# Side-chain swaps in a nanobody against chorismate mutase

The target is a bacterial chorismate mutase: MKNAAACENMEEIREEIDQLDKQVISLIGQRFKYVQAAAKFKKDETSVKAPERFKSMLEKRREWAINEGLSPDAVEKMFRDLVNYFISEELKAWKKEGSA

The starting nanobody, numbered sequentially rather than by an antibody scheme: EVQLVESGGGLVQPGGSLRLSCAASGFTIEDYIMAWFRQAPGKEREGVSGIVIFTEFRYYADSVKGRFTISSDNAKNTVYLQMNSLRPEDTAVYYCARNWPDFGFTGKIGGKFYWGKGTLVTVSS

Folding the sequences together gives this model.
Amino acid sequence: MKNAAACENMEEIREEIDQLDKQVISLIGQRFKYVQAAAKFKKDETSVKAPERFKSMLEKRREWAINEGLSPDAVEKMFRDLVNYFISEELKAWKKEGSA
Amino acid sequence: EVQLVESGGGLVQPGGSLRLSCAASGFTIEDYIMAWFRQAPGKEREGVSGIVIFTEFRYYADSVKGRFTISSDNAKNTVYLQMNSLRPEDTAVYYCARNWPDFGFTGKIGGKFYWGKGTLVTVSS
């Protein structure tokens, strides 16, 4: 993997971006596996409601975006879309088990 | 106490329309994933549609996209499923369900599910 400044032509730039994108997709896949693994921990105990937890999560991603020199608005939108994608996967797999 | 009460089911001809209602009590629908499931005789229950108000998200199963619309009236704490262009294959008991939406920001899928008793929809000539 070459540093961006060390690339000598557009072909090298495109190859490095392809490798980075593959790694990004792999990390999203790993995140999804942890989200699925969490399903077996059937806890309904929390003092913080879901909208507040969602807002707090997004604020952390906004902070991380700034540290990387990225737009916090853009990164927030990306994570909102990612969360909604995972919600759709849960709804497809939603099981019959109900509250006790 | 958490309760979900479905209504609006009935007998309708193919191509017809029905609107299902799910009146919720004991919690605020804005805080949860709200969904409709259905179960036809002899078949496993399947997800139909879902709404997550605080992420501004609506989900539809491929089999109902373009025909069904999920919505809510937050002041009445009620979720609706507008069902248009109904087909015999849509015949089922329809259930309203609530799930705790942990997974998108805490890494959890699941939580406690609450289900209504269901409302029967029959699509027949």

Every structure and every effect on binding described here comes from computation, not from an experiment.

## 1. F57Y + F113Y

Introduced into the binder, F57Y + F113Y gives a predicted affinity that is conserved. Both swaps add a hydroxyl to an aromatic ring. In CDR2, Tyr57 keeps contact with target Asn84 and Ser88 but loses Ile87. In CDR3, Tyr113 stays against target Trp94 and adds a hydrogen bond to it, while giving up Glu97 and Gly98. Binder Ile33 also loses target Leu91. The gain and losses may cancel, and the starting design remains the parent.

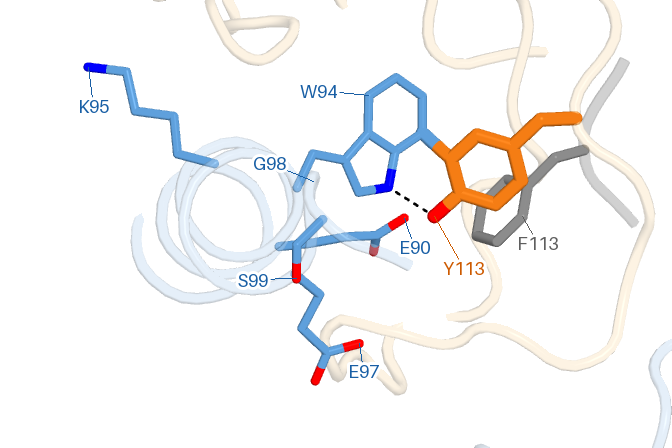
F113Y near target Trp94, Glu97 and Gly98, with the old side chain gray, the new one orange and target residues blue. These views use one predicted model apiece and draw its polar contacts as dashes; the discussion ignores those that don't recur across predictions.

## 2. F54Y + K112R

The modelled consequence of F54Y + K112R is preserved binding. CDR2 Tyr54 covers the same target residues as the phenylalanine did, Ala50, Pro51 and the target's own Phe54, so this patch seems to tolerate a hydroxyl. Neither lysine nor arginine at CDR3 position 112 has a lasting partner. The pose shifts, bringing CDR3 to target Arg31, Val35 and Lys43 at the cost of contacts with Glu90, Leu91 and Trp94. Neither swap is kept.

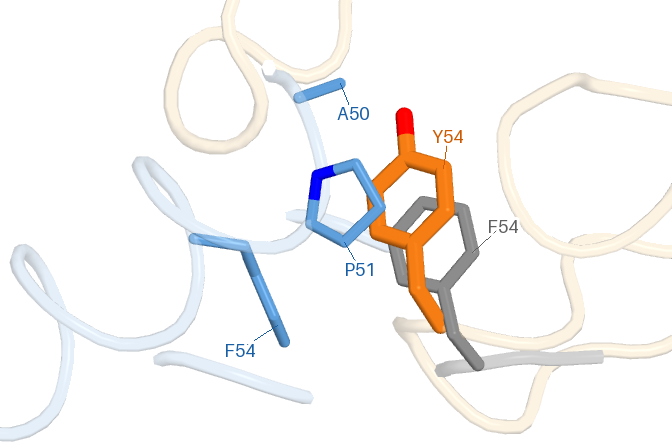
F54Y with target Ala50, Pro51 and Phe54.

## 3. D31E

With D31E, predicted binding holds steady. Asp31 in CDR1 lies against target Lys49 and Pro51 and forms a salt bridge with the lysine. Glutamate reproduces all of this, which suggests that the negative charge matters more than the length of the side chain carrying it. The parent is unchanged.

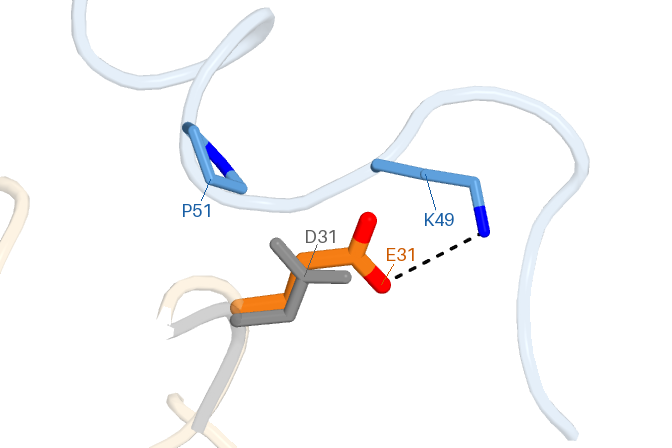
D31E with target Lys49 and Pro51.

## 4. F57Y + Y114F

In the model, F57Y + Y114F appears to have no effect on binding to the target. Tyr57 again keeps target Asn84 and Ser88 and lets go of Ile87, while CDR3 position 114 makes no consistent contact with either ring. Binder Ala35 loses target Trp94, and binder Asn99 loses its hydrogen bond to target Glu90. The contacts do not explain why these losses cost so little. The swaps are not carried forward.

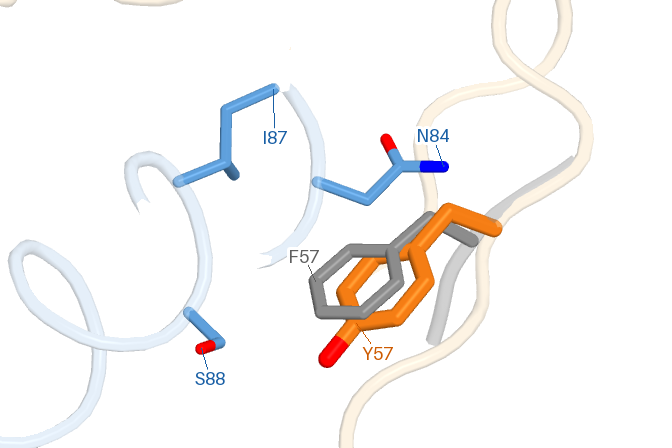
F57Y with target Asn84, Ile87 and Ser88.

## 5. E30V

No effect on affinity is expected from E30V. This CDR1 position only grazes target Pro51, whether it holds a charged glutamate or a small hydrophobic valine. Unlike its neighbor Asp31, it probably sits too far toward the rim for its chemistry to count. The parent keeps Glu30.

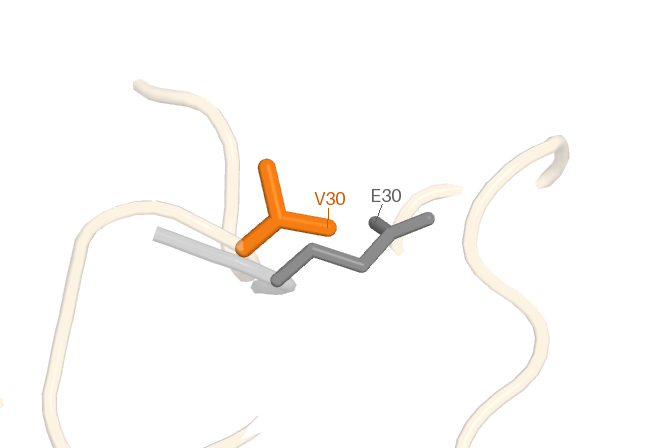
E30V, with no target residue close enough to be drawn.

## 6. T55R + F113K

Introducing T55R + F113K compromises the predicted affinity. In the parent, CDR2 Thr55 rests against target Phe54 and hydrogen-bonds to Asn84, partly through backbone atoms. Binder Phe113 lies along target Trp94, Glu97 and Gly98. The candidate cannot be placed reliably on the target, so its contacts are unknown. Long, positively charged side chains plausibly substitute poorly for a compact polar residue and an aromatic ring, but either swap could be responsible. Both are dropped.

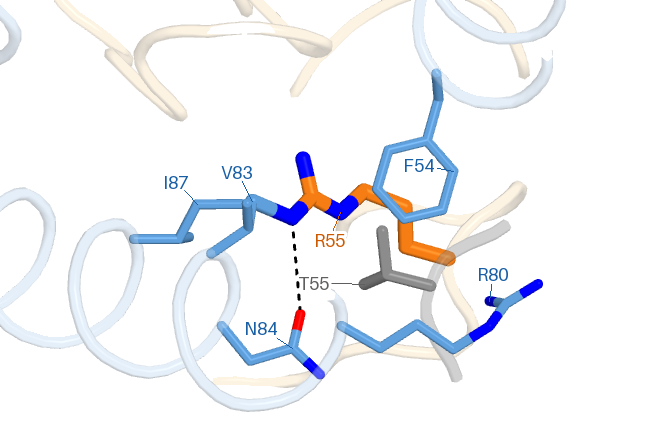
T55R with target Phe54, Arg80, Val83, Asn84 and Ile87.

## 7. K112H

The computed consequence of K112H is preserved binding. Lys112 in CDR3 has no regular partner, whereas histidine reaches target Lys42. The added contact brings no clear benefit, perhaps because it buries little surface, and the parent stays as it is.

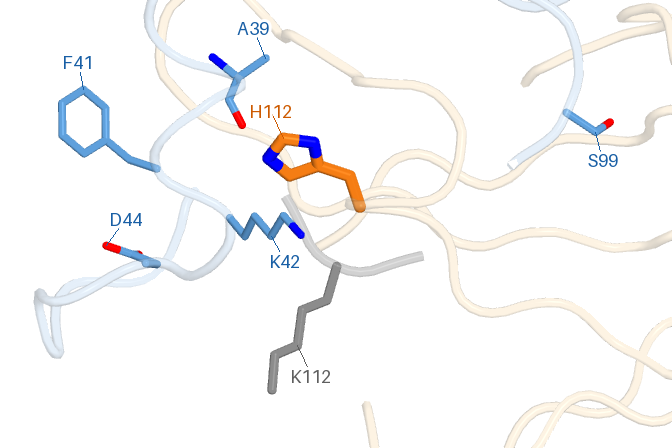
K112H with target Ala39, Phe41, Lys42 and Asp44.

## 8. N99R + I109P

With N99R + I109P, predicted binding improves. Both swaps are in CDR3. Asn99 hydrogen-bonds to target Glu90 and touches Trp94, while Arg99 forms a salt bridge with Glu90 instead. Ile109 brushes target Ala38 and Ala39, and Pro109 makes similarly light contact with Ala93.

The pose shifts: binder Phe37 and Phe113 gain target Leu91 and binder Trp115 gains target Trp94, as binder Ile33 and Ala35 lose those respective partners. Charge pairing with Glu90 is a plausible source of the gain, and proline may stiffen the loop, but neither swap is tested alone. This candidate becomes the parent.

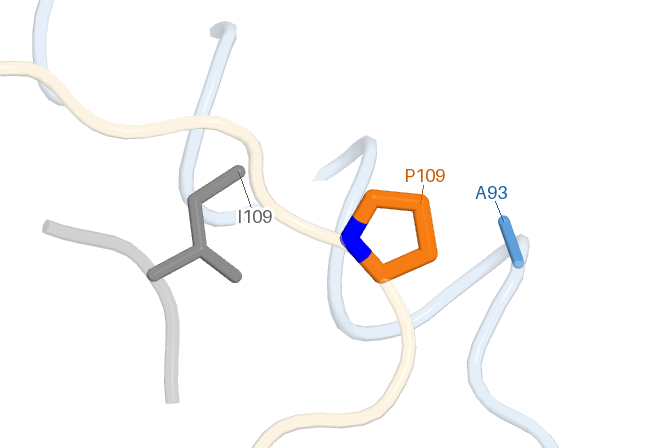
I109P near target Ala93, with the old binder laid onto the new pose.

## 9. F54W + F113Y

F54W + F113Y appears to impair modelled binding to the target. In the parent, binder Phe54 meets target Ala50, Pro51 and Phe54, and binder Phe113 meets target Leu91 and Trp94. The candidate has no trustworthy placement to compare. Tryptophan may be too bulky for a site that accepted tyrosine. However, F113Y was tolerated only in another pair and on the earlier parent, so it cannot be cleared. Neither swap is kept.

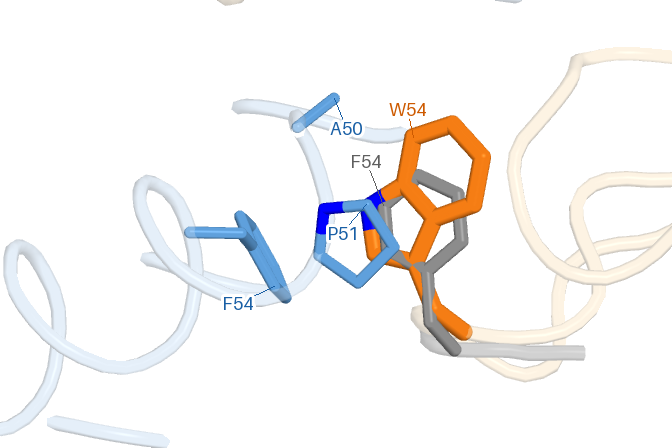
F54W with target Ala50, Pro51 and Phe54.

## 10. V52A + F54R

The expected effect of V52A + F54R on affinity is strongly detrimental. The parent's Val52 contacts target Ile87, and its Phe54 covers the nonpolar patch at target Ala50, Pro51 and Phe54. The new complex is too uncertain to read contacts from. Shrinking one hydrophobic side chain and putting a charge in place of the other probably undermines CDR2 packing, though their shares cannot be separated. The parent stands.

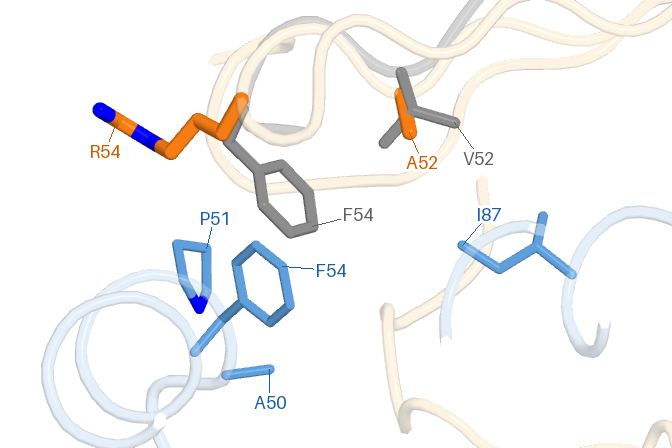
V52A + F54R with target Ala50, Pro51, Phe54 and Ile87.

## 11. D102G

Introduced into the binder, D102G gives a greatly improved predicted affinity. CDR3 Asp102 forms a salt bridge with target Arg53 in the starting design, but has no stable contact in the current parent. Gly102 makes a backbone hydrogen bond to that arginine.

Nearby, binder Tyr32 gains a hydrogen bond to target Lys43, and binder Trp100 and Phe103 reach target Lys42 and Phe41, respectively. Phe103 leaves target Val83, and binder Pro101 loses its backbone bond to Arg53. Glycine's flexibility, or the removal of an unpaired charge, may let CDR3 settle against the target loop around Lys42. This candidate becomes the parent.

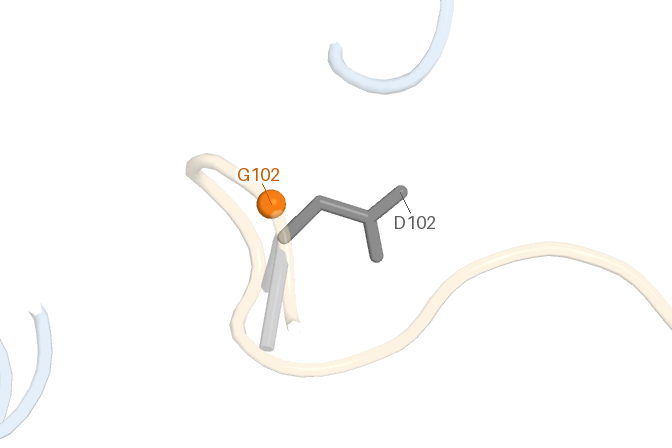
D102G, with no target residue near enough to be drawn.

## 12. I33L + G111S

The predicted consequence of I33L + G111S is much weaker binding. In CDR1, Leu33 makes fuller contact with target Ile87 and Leu91 than isoleucine does. In CDR3, Ser111 lacks the glycine's backbone hydrogen bond to target Trp94 and only skims Phe41. The pose shifts, binder Tyr32 loses target Lys43, and binder Trp100 moves from target Lys42 and Lys43 to Lys49 and Ala50. Either swap could drive this rearrangement, which seems to outweigh the closer local packing. Both are dropped.

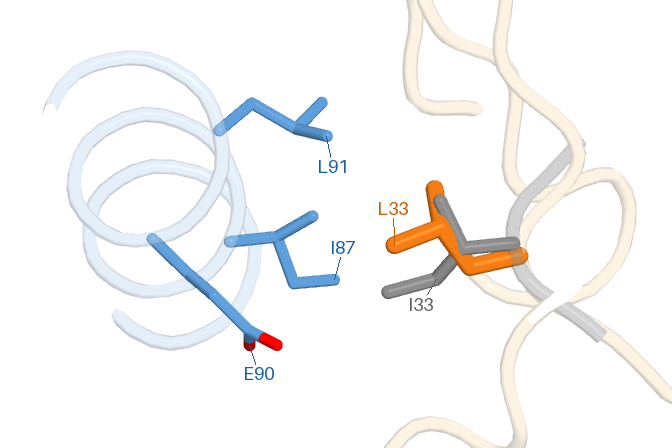
I33L with target Ile87, Glu90 and Leu91.

## 13. F103D

With F103D, computed binding weakens. Phe103 in CDR3 lies against target Phe41, Glu45 and Thr46 and makes a backbone hydrogen bond to Arg53. Aspartate trades these for a salt bridge with Arg53, and binder Trp100 loses target Lys42. Binder Pro101 and Phe105 pick up target Arg53 and Val83, respectively, but the new interactions apparently cannot replace the surface covered by the ring. The parent keeps Phe103.

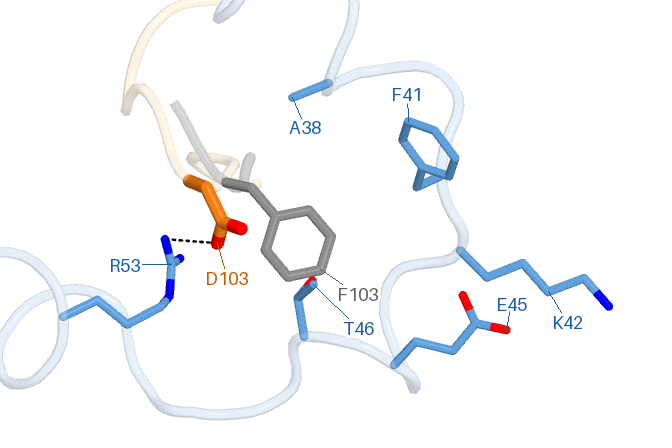
F103D with target Phe41, Lys42, Glu45, Thr46 and Arg53.

## 14. T106D

In the model, T106D appears to impair binding severely. Thr106 in CDR3 suits a mixed site, touching target Phe86 and Ile87 while hydrogen-bonding to Glu90. Asp106 pairs with target Arg53 instead. Binder Gly107 loses its backbone bond to Glu90 and binder Tyr32 its bond to target Lys43, although binder Phe105 gains target Ala50. A carboxylate is probably unwelcome beside hydrophobic residues and another acid. The swap is not kept.

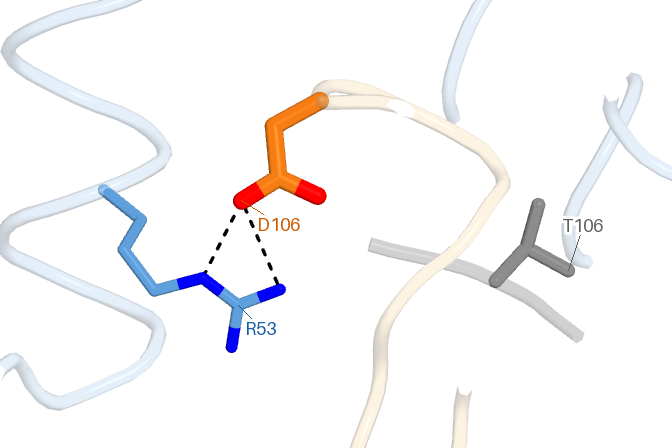
T106D near target Arg53, with the old binder laid onto the new pose.

## 15. D31S

The predicted effect of D31S on affinity is strongly detrimental. Serine touches target Pro51 but loses the CDR1 salt bridge to Lys49. The pose shifts, binder Tyr32 and Trp100 both lose target Lys43, and binder Phe103 gives up target Phe41 while gaining contact with Arg53. Since glutamate kept the bridge and was tolerated in the starting design, an acid here seems to help hold the binder in position. The parent keeps Asp31.

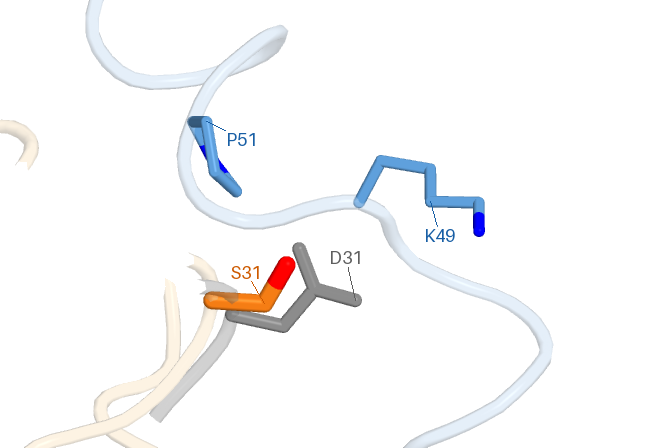
D31S with target Lys49 and Pro51.

## 16. F103Y + G110V

Introducing F103Y + G110V into CDR3 severely compromises the predicted affinity. Tyr103 retains the backbone bond to target Arg53 but loses Phe41, Glu45 and Thr46. Gly110 lightly touches target Trp94 and Lys95, whereas Val110 sits against Ala39. Binder Tyr32 and Trp100 lose target Lys43, binder Thr106 trades target Ile87 for Val35, and binder Phe105 gains target Val83. The added hydroxyl, the loss of a flexible glycine, or both may reshape the loop. Neither swap is carried forward.

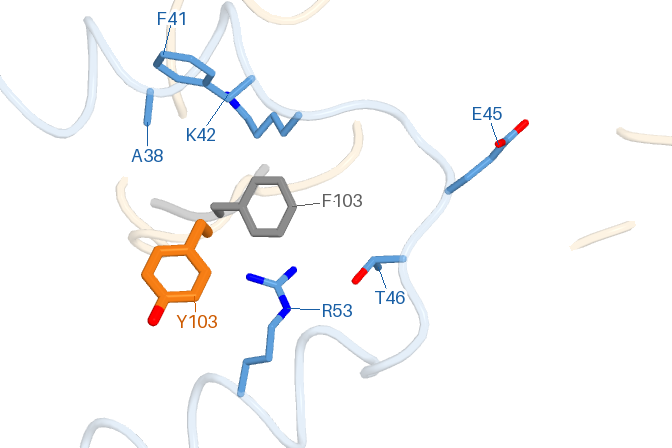
F103Y with target Phe41, Glu45, Thr46 and Arg53.

## What the target wants from a binder

The best design is candidate 11, which carries N99R + D102G + I109P. It is predicted to bind far better than the start, with moderate confidence in the modelled interface.

Its sequence: EVQLVESGGGLVQPGGSLRLSCAASGFTIEDYIMAWFRQAPGKEREGVSGIVIFTEFRYYADSVKGRFTISSDNAKNTVYLQMNSLRPEDTAVYYCARRWPGFGFTGKPGGKFYWGKGTLVTVSS

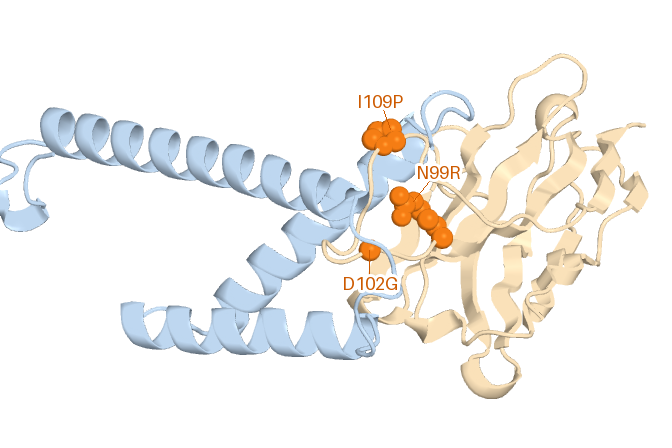
The whole final complex, with the target pale blue, the binder pale orange and side chains that differ from the start as orange spheres.

The predictions favor complementary charges at binder position 31, where an acid faces target Lys49, and at position 99, where arginine faces target Glu90. The arginine's benefit is seen only together with Pro109. Within CDR3 they favor glycine at 102 beside target Arg53, phenylalanine at 103 against the target loop from Phe41 to Thr46, and threonine at 106, which combines nonpolar contact with a hydrogen bond to Glu90.

Hydrophobic and aromatic side chains carry much of the remaining modelled interface. Binder Val52 meets target Ile87, binder Phe54 covers target Ala50, Pro51 and Phe54, and binder Phe57 and Tyr59 follow the target helix from Asn84 to Lys92, with binder Thr55 hydrogen-bonding to Asn84. Binder Phe37, Phe113 and Trp115 gather around target Trp94.

The predictions disfavor serine in place of the acid at binder position 31, and aspartate at 103 or 106 even though it creates a salt bridge. On the less direct evidence of paired swaps, they also disfavor positive charges at 54, 55 and 113, tryptophan at 54, alanine at 52, leucine at 33, and replacing the glycines at 110 and 111.